Target, a pyridoxamine 5'-phosphate oxidase family protein from Kurthia: MDSKLQALEILKKQPYGVMGTVDGDKPYARIMTFIHDEDLTLYTIAPVHSNILKHVKHNPFTHILYGYEDHEDDVFLEIEGQVEQAEDTEKAMAVLQNYDRIHRNSFNEQHHVLLKIKPIRMRIMHTTRNEPLEVIIH

Starting design, a 93-residue minibinder: MKVYVLSDFDGDGSKRFDSFEKALEEAKKMVEEYSKNPNYKVKGDILTDSDGNPMAFILVFEKDPKTGKFSPPKVAGHMFSSPEKVEELEKKQ

The predicted pose of the binder on its target:
């Protein structure tokens, strides 16, 4: 199976992942809600005064663990990406809809920003295997 | 140098530790607290929402000795995995 198609199948399994950012010497991580497009670009939302926005302003790189579950023979994505702010009302609404579906509550922040994560590197990882598959991006 | 980060679901409360064992100890306290809320449950050693979606992870970040920076950050493991499983995932990276 094409590595890009395998990555898209993993992204379709669930609308969330763990997103890592750094503030100088302090690494941070949190679970975020995402959408993706066909070229493996991811989108999420964050409150305007959030630590994520402060972190990506000074270090725009992120590392996302997507689809990790404690299941034997499961696969997940390790995603290295570069974050930028974006404006796209339809994509922002799609992220909010995924958030509402997961948490059965509306996103509580009155002001939020759409973040676009352009993939730099993506690998398909296995919980029981030791050879990751490099995803061909494009 | 490795830093172990216990993720949370809002990003403001991330905690940093110099060992997996310390991060795991704190993660177990988090599981105990959140399991009192009926909107969360424990599946094996993983804190989840009511639909089984994972809510927290322990991640590993390694500082580049040449630059002194954590960029790009590296991640490993999930909350409540044994130290052996975290080490295994780190070797795959």
């Amino acid at each position: 199976m094409d590595s890009k198609l395998q990555a898209l199948e993993i992204l379709k399994k669930q609308p969330y992942g763990v997103m890592g950012t750094v503030d100088g010497d302090k690494p941070y991580a949190r679970i975020m809600t995402f959408i993706h497009d066909e070229d493996l670009t991811l989108y999420t939302i964050a409150p305007v005064h959030s630590n994520i926005l402060k972190h990506v302003k000074h270090n725009p790189f992120t590392h996302i663990l997507y689809g990790y579950e404690d299941h034997e023979d499961d696969v997940f994505l390790e995603i290295e990406g570069q974050v930028e702010q974006a404006e796209d009302t339809e994509k922002a609404m799609a992220v909010l809809q995924n958030y509402d579906r997961i948490h059965r509550n509306s996103f509580n922040e009155q002001h939020h920003v759409l973040l676009k994560i352009k993939p730099i590197r993506m690998r398909i990882m296995h919980t029981t295997r030791n050879e990751p598959l490099e995803v061909i991006i494009h | 140098m490795k830093v172990y980060v216990l993720s949370d679901f809002d990003g403001d409360g991330s905690k940093r530790f110099d060992s997996f064992e310390k991060a795991l100890e704190e993660a177990k306290k988090m599981v105990e607290e959140y399991s009192k809320n009926p909107n969360y449950k424990v599946k094996g050693d993983i804190l989840t929402d009511s639909d089984g979606n994972p809510m927290a992870f322990i991640l590993v970040f390694e500082k580049d000795p040449k630059t002194g920076k954590f960029s790009p950050p590296k991640v490993a493991g999930h909350m409540f995995s044994s130290p052996e499983k975290v080490e295994e995932l780190e070797k795959k990276q």

The site centred on a target strand running from Lys26 to Ile31, with Tyr16, Val18, His63 and Tyr68 nearby and the acidic Asp25 and Asp70 on loops. The starting binder laid strand side chains over this surface and made backbone hydrogen bonds to it through a loop. All structures and outcomes here were computed, and none was tested by experiment. Below, target residues are marked as such; all others are the binder's.

## Variant 1: position 7

With alanine in place of Ser7, the binder was predicted to bind better. On the first strand, serine had rested against target Ala29; alanine reached target Arg30 too. The binder shifted, and Gly13 gained a backbone hydrogen bond to target Ala29 while Ser14 lost its own. A methyl group probably suited this close fit better than a hydroxyl, which is costly to bury unpaired. Ala7 was kept.

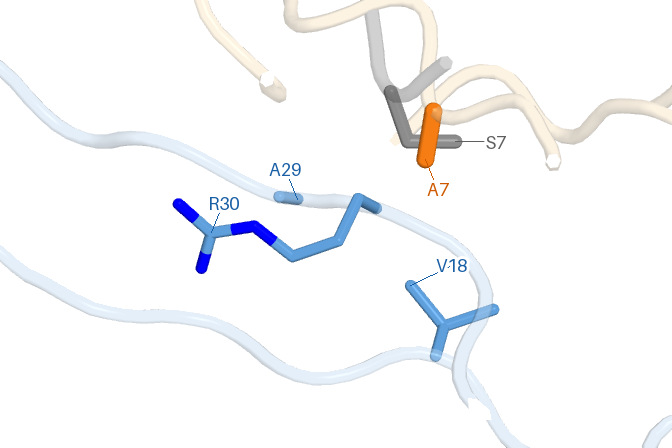
Alanine in place of Ser7 near target Val18, Ala29 and Arg30, with the old side chain gray, the new one orange and target residues blue. Each close-up shows one of several predicted models, with close polar atoms joined by dashes; the discussion ignores those that don't recur across predictions.

## Variant 2: position 70

The model suggested that leucine in place of Phe70 raised affinity. Both strand side chains met target Asp25 and Pro27, but leucine also reached target Val22. Its branched shape may have fitted this corner better than a flat ring. Leu70 was carried forward.

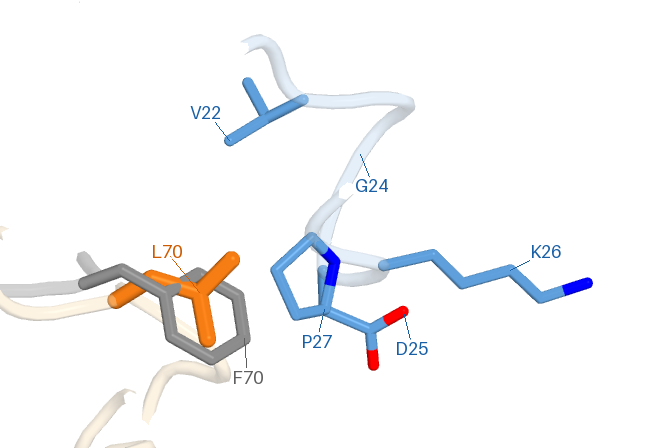
Leucine in place of Phe70, with target Val22, Asp25 and Pro27.

## Variant 3: positions 5 and 78

Where methionine stood in place of Val5 and tyrosine in place of His78, predicted affinity fell steeply. Valine had lain against target Pro27 and Ala29, and histidine had hydrogen-bonded to target Asp70. The larger side chains may have crowded the interface, but the model found no reliable binding arrangement to inspect. Both were dropped.

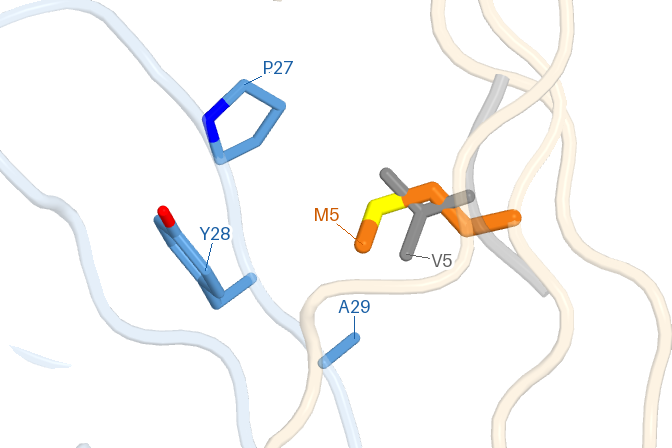
Methionine in place of Val5, with target Pro27, Tyr28 and Ala29.

## Variant 4: position 70

In silico, alanine in place of Leu70 lowered affinity relative to the best design so far. Alanine still touched target Pro27 but fell short of target Val22 and Asp25. Like the phenylalanine result, this suggested that reaching target Val22 mattered. Leucine stayed.

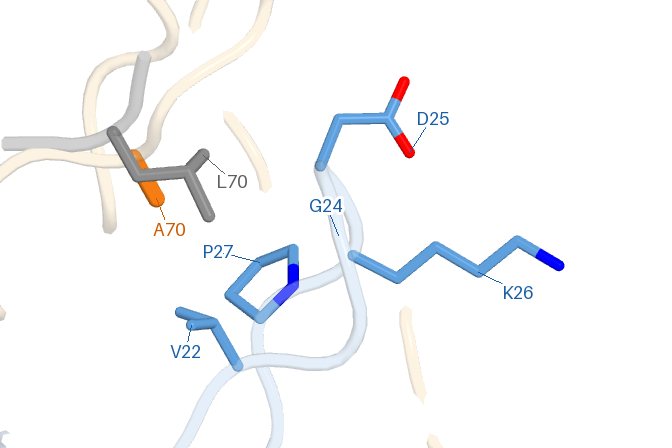
Alanine in place of Leu70, with target Val22, Asp25 and Pro27.

## Variant 5: positions 12 and 63

With tryptophan in place of Asp12 and asparagine in place of Lys63, the binder was predicted to bind far worse. Asp12, in a loop, had made backbone hydrogen bonds with target Arg30 and Asn51, which tryptophan only grazed. Neutral asparagine lost lysine's salt bridge to target Asp25, and Gly13 lost its backbone bond to target Ala29. Either replacement could have been responsible, and neither was kept.

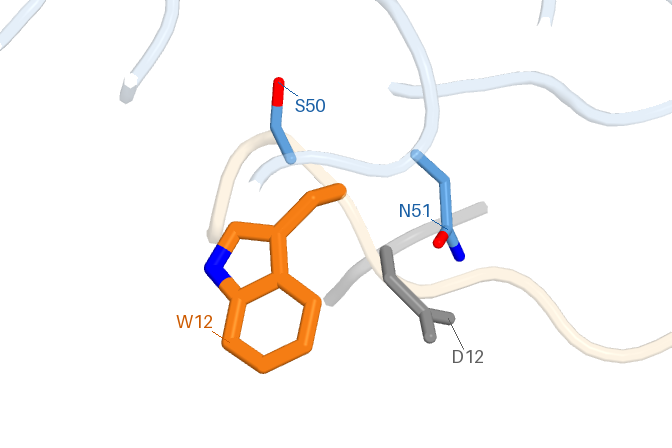
Tryptophan in place of Asp12, with target Ser50 and Asn51.

## Variant 6: positions 46 and 55

The model suggested that glutamine in place of Ile46, with valine in place of Met55, increased affinity. Isoleucine had made no lasting contact, whereas glutamine brushed target Asp70. Valine, like methionine, skimmed target Ile31, and added a light touch on target Tyr16. The benefit may have been indirect: Asp49 left the like-charged target Asp100 and hydrogen-bonded to target Tyr16. Both were carried forward, their contributions unseparated.

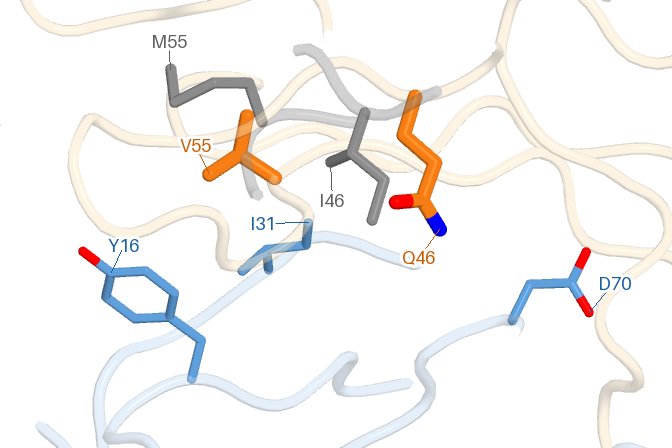
Valine in place of Met55 and glutamine in place of Ile46, with target Tyr16, Ile31 and Asp70.

## Variant 7: positions 70 and 78

Where phenylalanine stood in place of Leu70 and tyrosine in place of His78, predicted affinity slipped. Phenylalanine again missed target Val22, while tyrosine kept histidine's contacts with target Tyr68 and Asp70. The result agreed with the earlier preference for leucine, though tyrosine could have contributed. The pair was set aside.

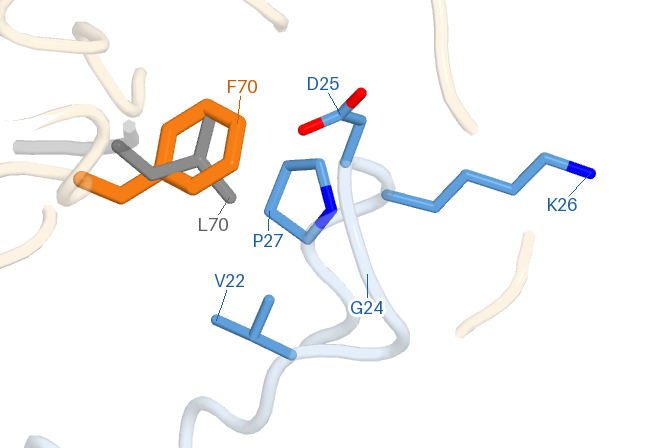
Phenylalanine in place of Leu70, with target Val22, Asp25 and Pro27.

## Variant 8: positions 3 and 5

In silico, alanines in place of Val3 and Val5 left affinity far below that of the best design so far. Ala3 still met target Pro27, but Ala5 lost that contact and scarcely reached target Ala29. Gly13 and Arg16 lost hydrogen bonds to the same target strand. The valines' bulk probably helped seat the binder there, and both stayed.

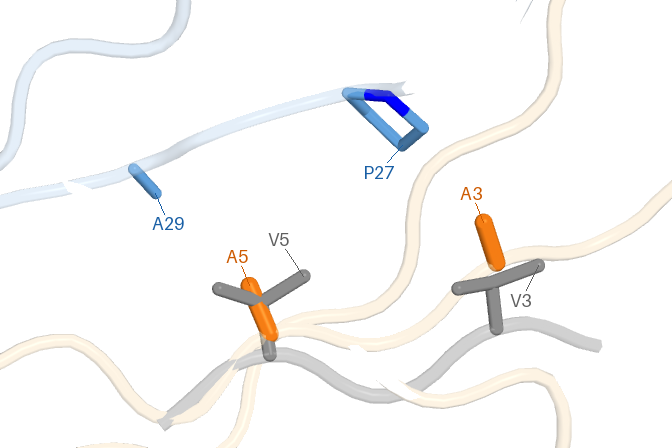
Alanines in place of Val3 and Val5, with target Pro27 and Ala29.

## Variant 9: positions 73 and 92

With serine in place of Pro73 and glutamate in place of Lys92, the binder was predicted to bind much worse. Proline had sat against target His63 and Leu65, and lysine, on the second helix, against target Thr128. A looser loop or the reversed charge might explain the loss, but the modelled complex was too uncertain to tell. Neither was kept.

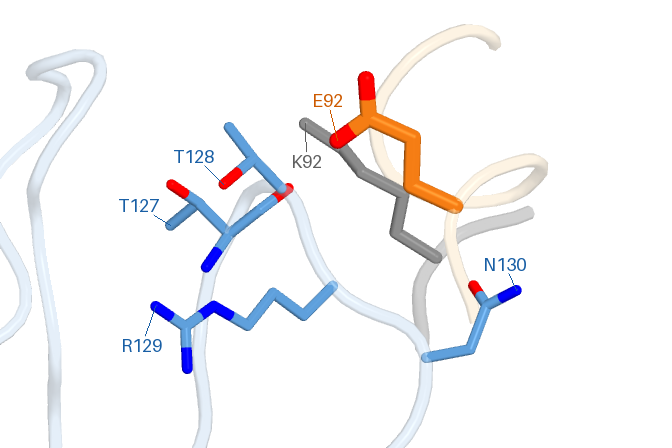
Glutamate in place of Lys92, with target Thr128 and Arg129.

## Variant 10: position 78

The model suggested that tyrosine in place of His78, this time alone, reduced affinity. Histidine had lain against target Tyr68 and Asp70. Tyrosine gained a hydrogen bond to the backbone of target Asp70 but left target Tyr68, and Leu59 lost target Val18. The larger ring may have disturbed the wider fit, so histidine stayed. This cost could account for variant 7, but probably for only part of variant 3.

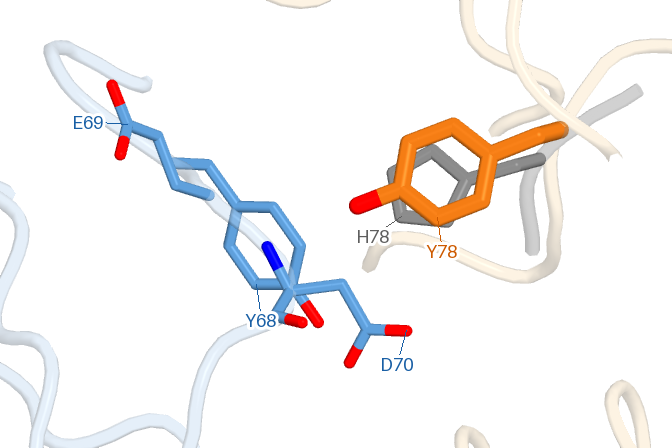
Tyrosine in place of His78, with target Tyr68, Glu69 and Asp70.

## Variant 11: positions 79 and 90

Where lysines stood in place of Met79 and Glu90, predicted affinity climbed sharply. Neither original residue had held a steady contact. Lys79, in a loop, formed a salt bridge with target Asp70, while Lys90, on the second helix, made no lasting contact. The bridge was the likeliest explanation, although Lys90 might have helped through overall charge. Both were carried forward.

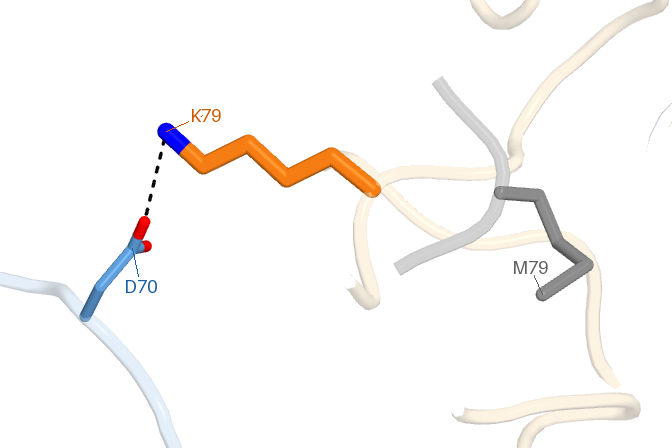
Lysine in place of Met79, with target Asp70 and the old binder superimposed on the new pose.

## Variant 12: positions 7 and 78

In silico, phenylalanine in place of Ala7, with leucine in place of His78, left affinity far below that of the best design so far. No trustworthy complex emerged. A ring may not have fitted where alanine met target Ala29 and Arg30, and leucine may have been a poor neighbour for the charged target Asp70. Both were discarded.

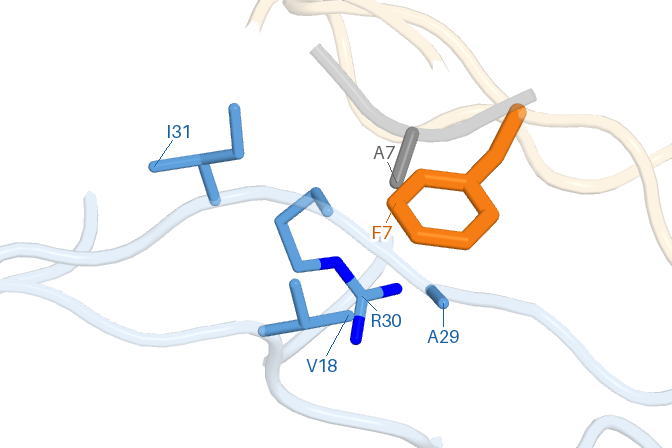
Phenylalanine in place of Ala7, with target Val18, Ala29, Arg30 and Ile31.

## Variant 13: position 10

With glutamate in place of Asp10, the binder was predicted to bind about as well as before. Aspartate had hydrogen-bonded from its loop to target His103, which the longer glutamate only brushed. That bond apparently contributed little. Asp10 was retained.

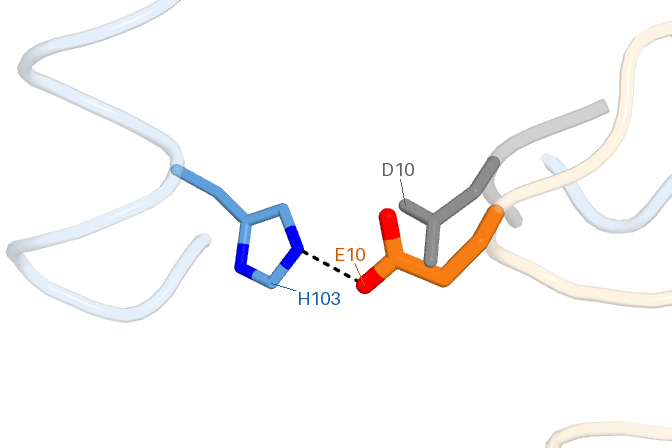
Glutamate in place of Asp10, with target His103.

## Variant 14: positions 9 and 74

The model suggested that tyrosines in place of Phe9 and Lys74 left affinity roughly where it was. Tyr9 kept phenylalanine's contacts with target Ile31 and His103 and added target Tyr99. Tyr74, like lysine, only skimmed target Leu65. The added contact brought no evident gain, and neither replacement was adopted.

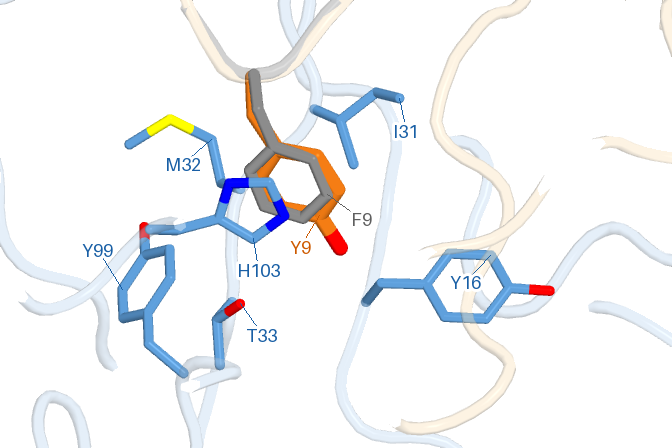
Tyrosine in place of Phe9, with target Ile31, Tyr99 and His103.

## Variant 15: positions 61 and 74

Where tryptophans stood in place of Phe61 and Lys74, predicted affinity was largely preserved. Trp61 kept phenylalanine's contact with target Pro27 and added target Gly20, while Trp74 still only grazed target Leu65. Both strand positions seemed to have room for a larger ring without profiting from it. Neither was kept.

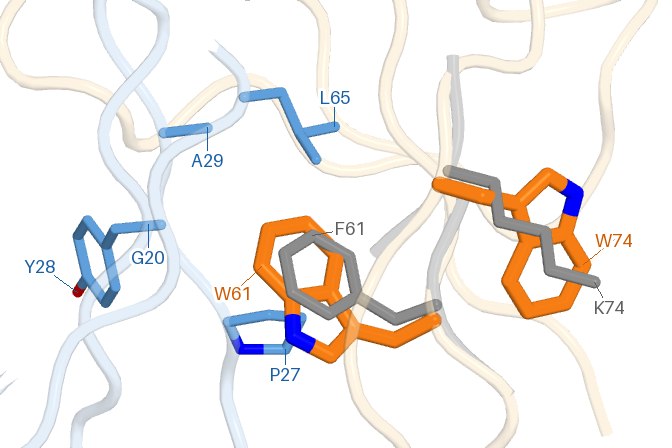
Tryptophans in place of Phe61 and Lys74, with target Gly20, Pro27 and Leu65.

## Variant 16: positions 9 and 75

In silico, tyrosine in place of Phe9, with threonine in place of Val75, left affinity far below that of the best design so far. The contacts did not explain this: position 9 still met target Ile31 and His103, and position 75 target Tyr68. Since Tyr9 had been tolerated in variant 14, suspicion fell on threonine, whose hydroxyl may have been unwelcome in a nonpolar contact. Both were dropped.

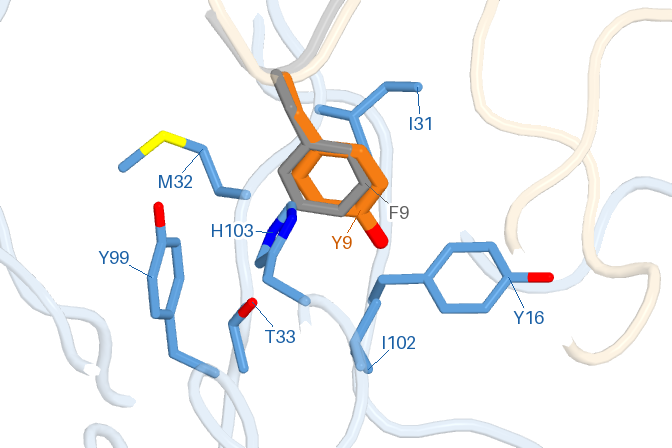
Tyrosine in place of Phe9, with target Ile31, Tyr99 and His103.

## The overall best design

Variant 11 was the overall best, with a confidently modelled interface and far better predicted binding than the start. It carried Ala7, Gln46, Val55, Leu70, Lys79 and Lys90.

Final sequence: MKVYVLADFDGDGSKRFDSFEKALEEAKKMVEEYSKNPNYKVKGDQLTDSDGNPVAFILVFEKDPKTGKLSPPKVAGHKFSSPEKVEELKKKQ

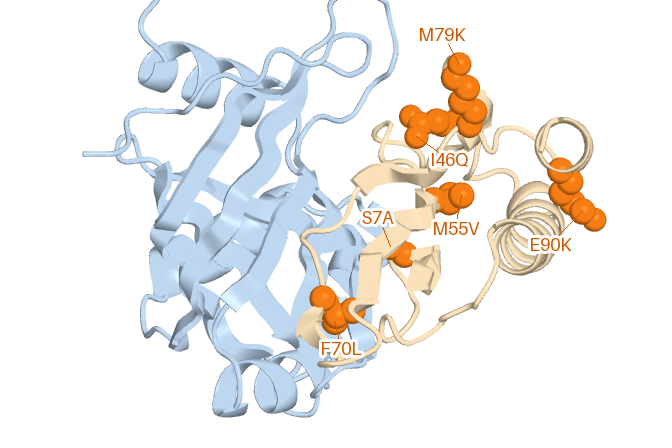
The final complex, with the target pale blue, the binder pale orange and side chains that differ from the start as orange spheres.

## What the target wanted

The predictions favored a close nonpolar fit along target Pro27 to Ile31: valines at binder positions 3 and 5, alanine at 7, and leucine at 70 to reach target Val22. Asp8 and Gly13 added backbone hydrogen bonds, while Phe57, Leu59 and Val75 covered target Val18, Leu65 and Tyr68. At the edges, the favored design paired Lys63 with target Asp25 and Lys79 with target Asp70, beside His78.

The predictions argued against alanine or phenylalanine at 70 and tyrosine at 78. Less certainly, because the replacements came in pairs, they argued against shrinking the first-strand valines, enlarging 5, 7 or 12, removing Lys63, Pro73 or Lys92, and making 75 polar. Larger side chains at 9, 10, 61 and 74 offered no predicted gain.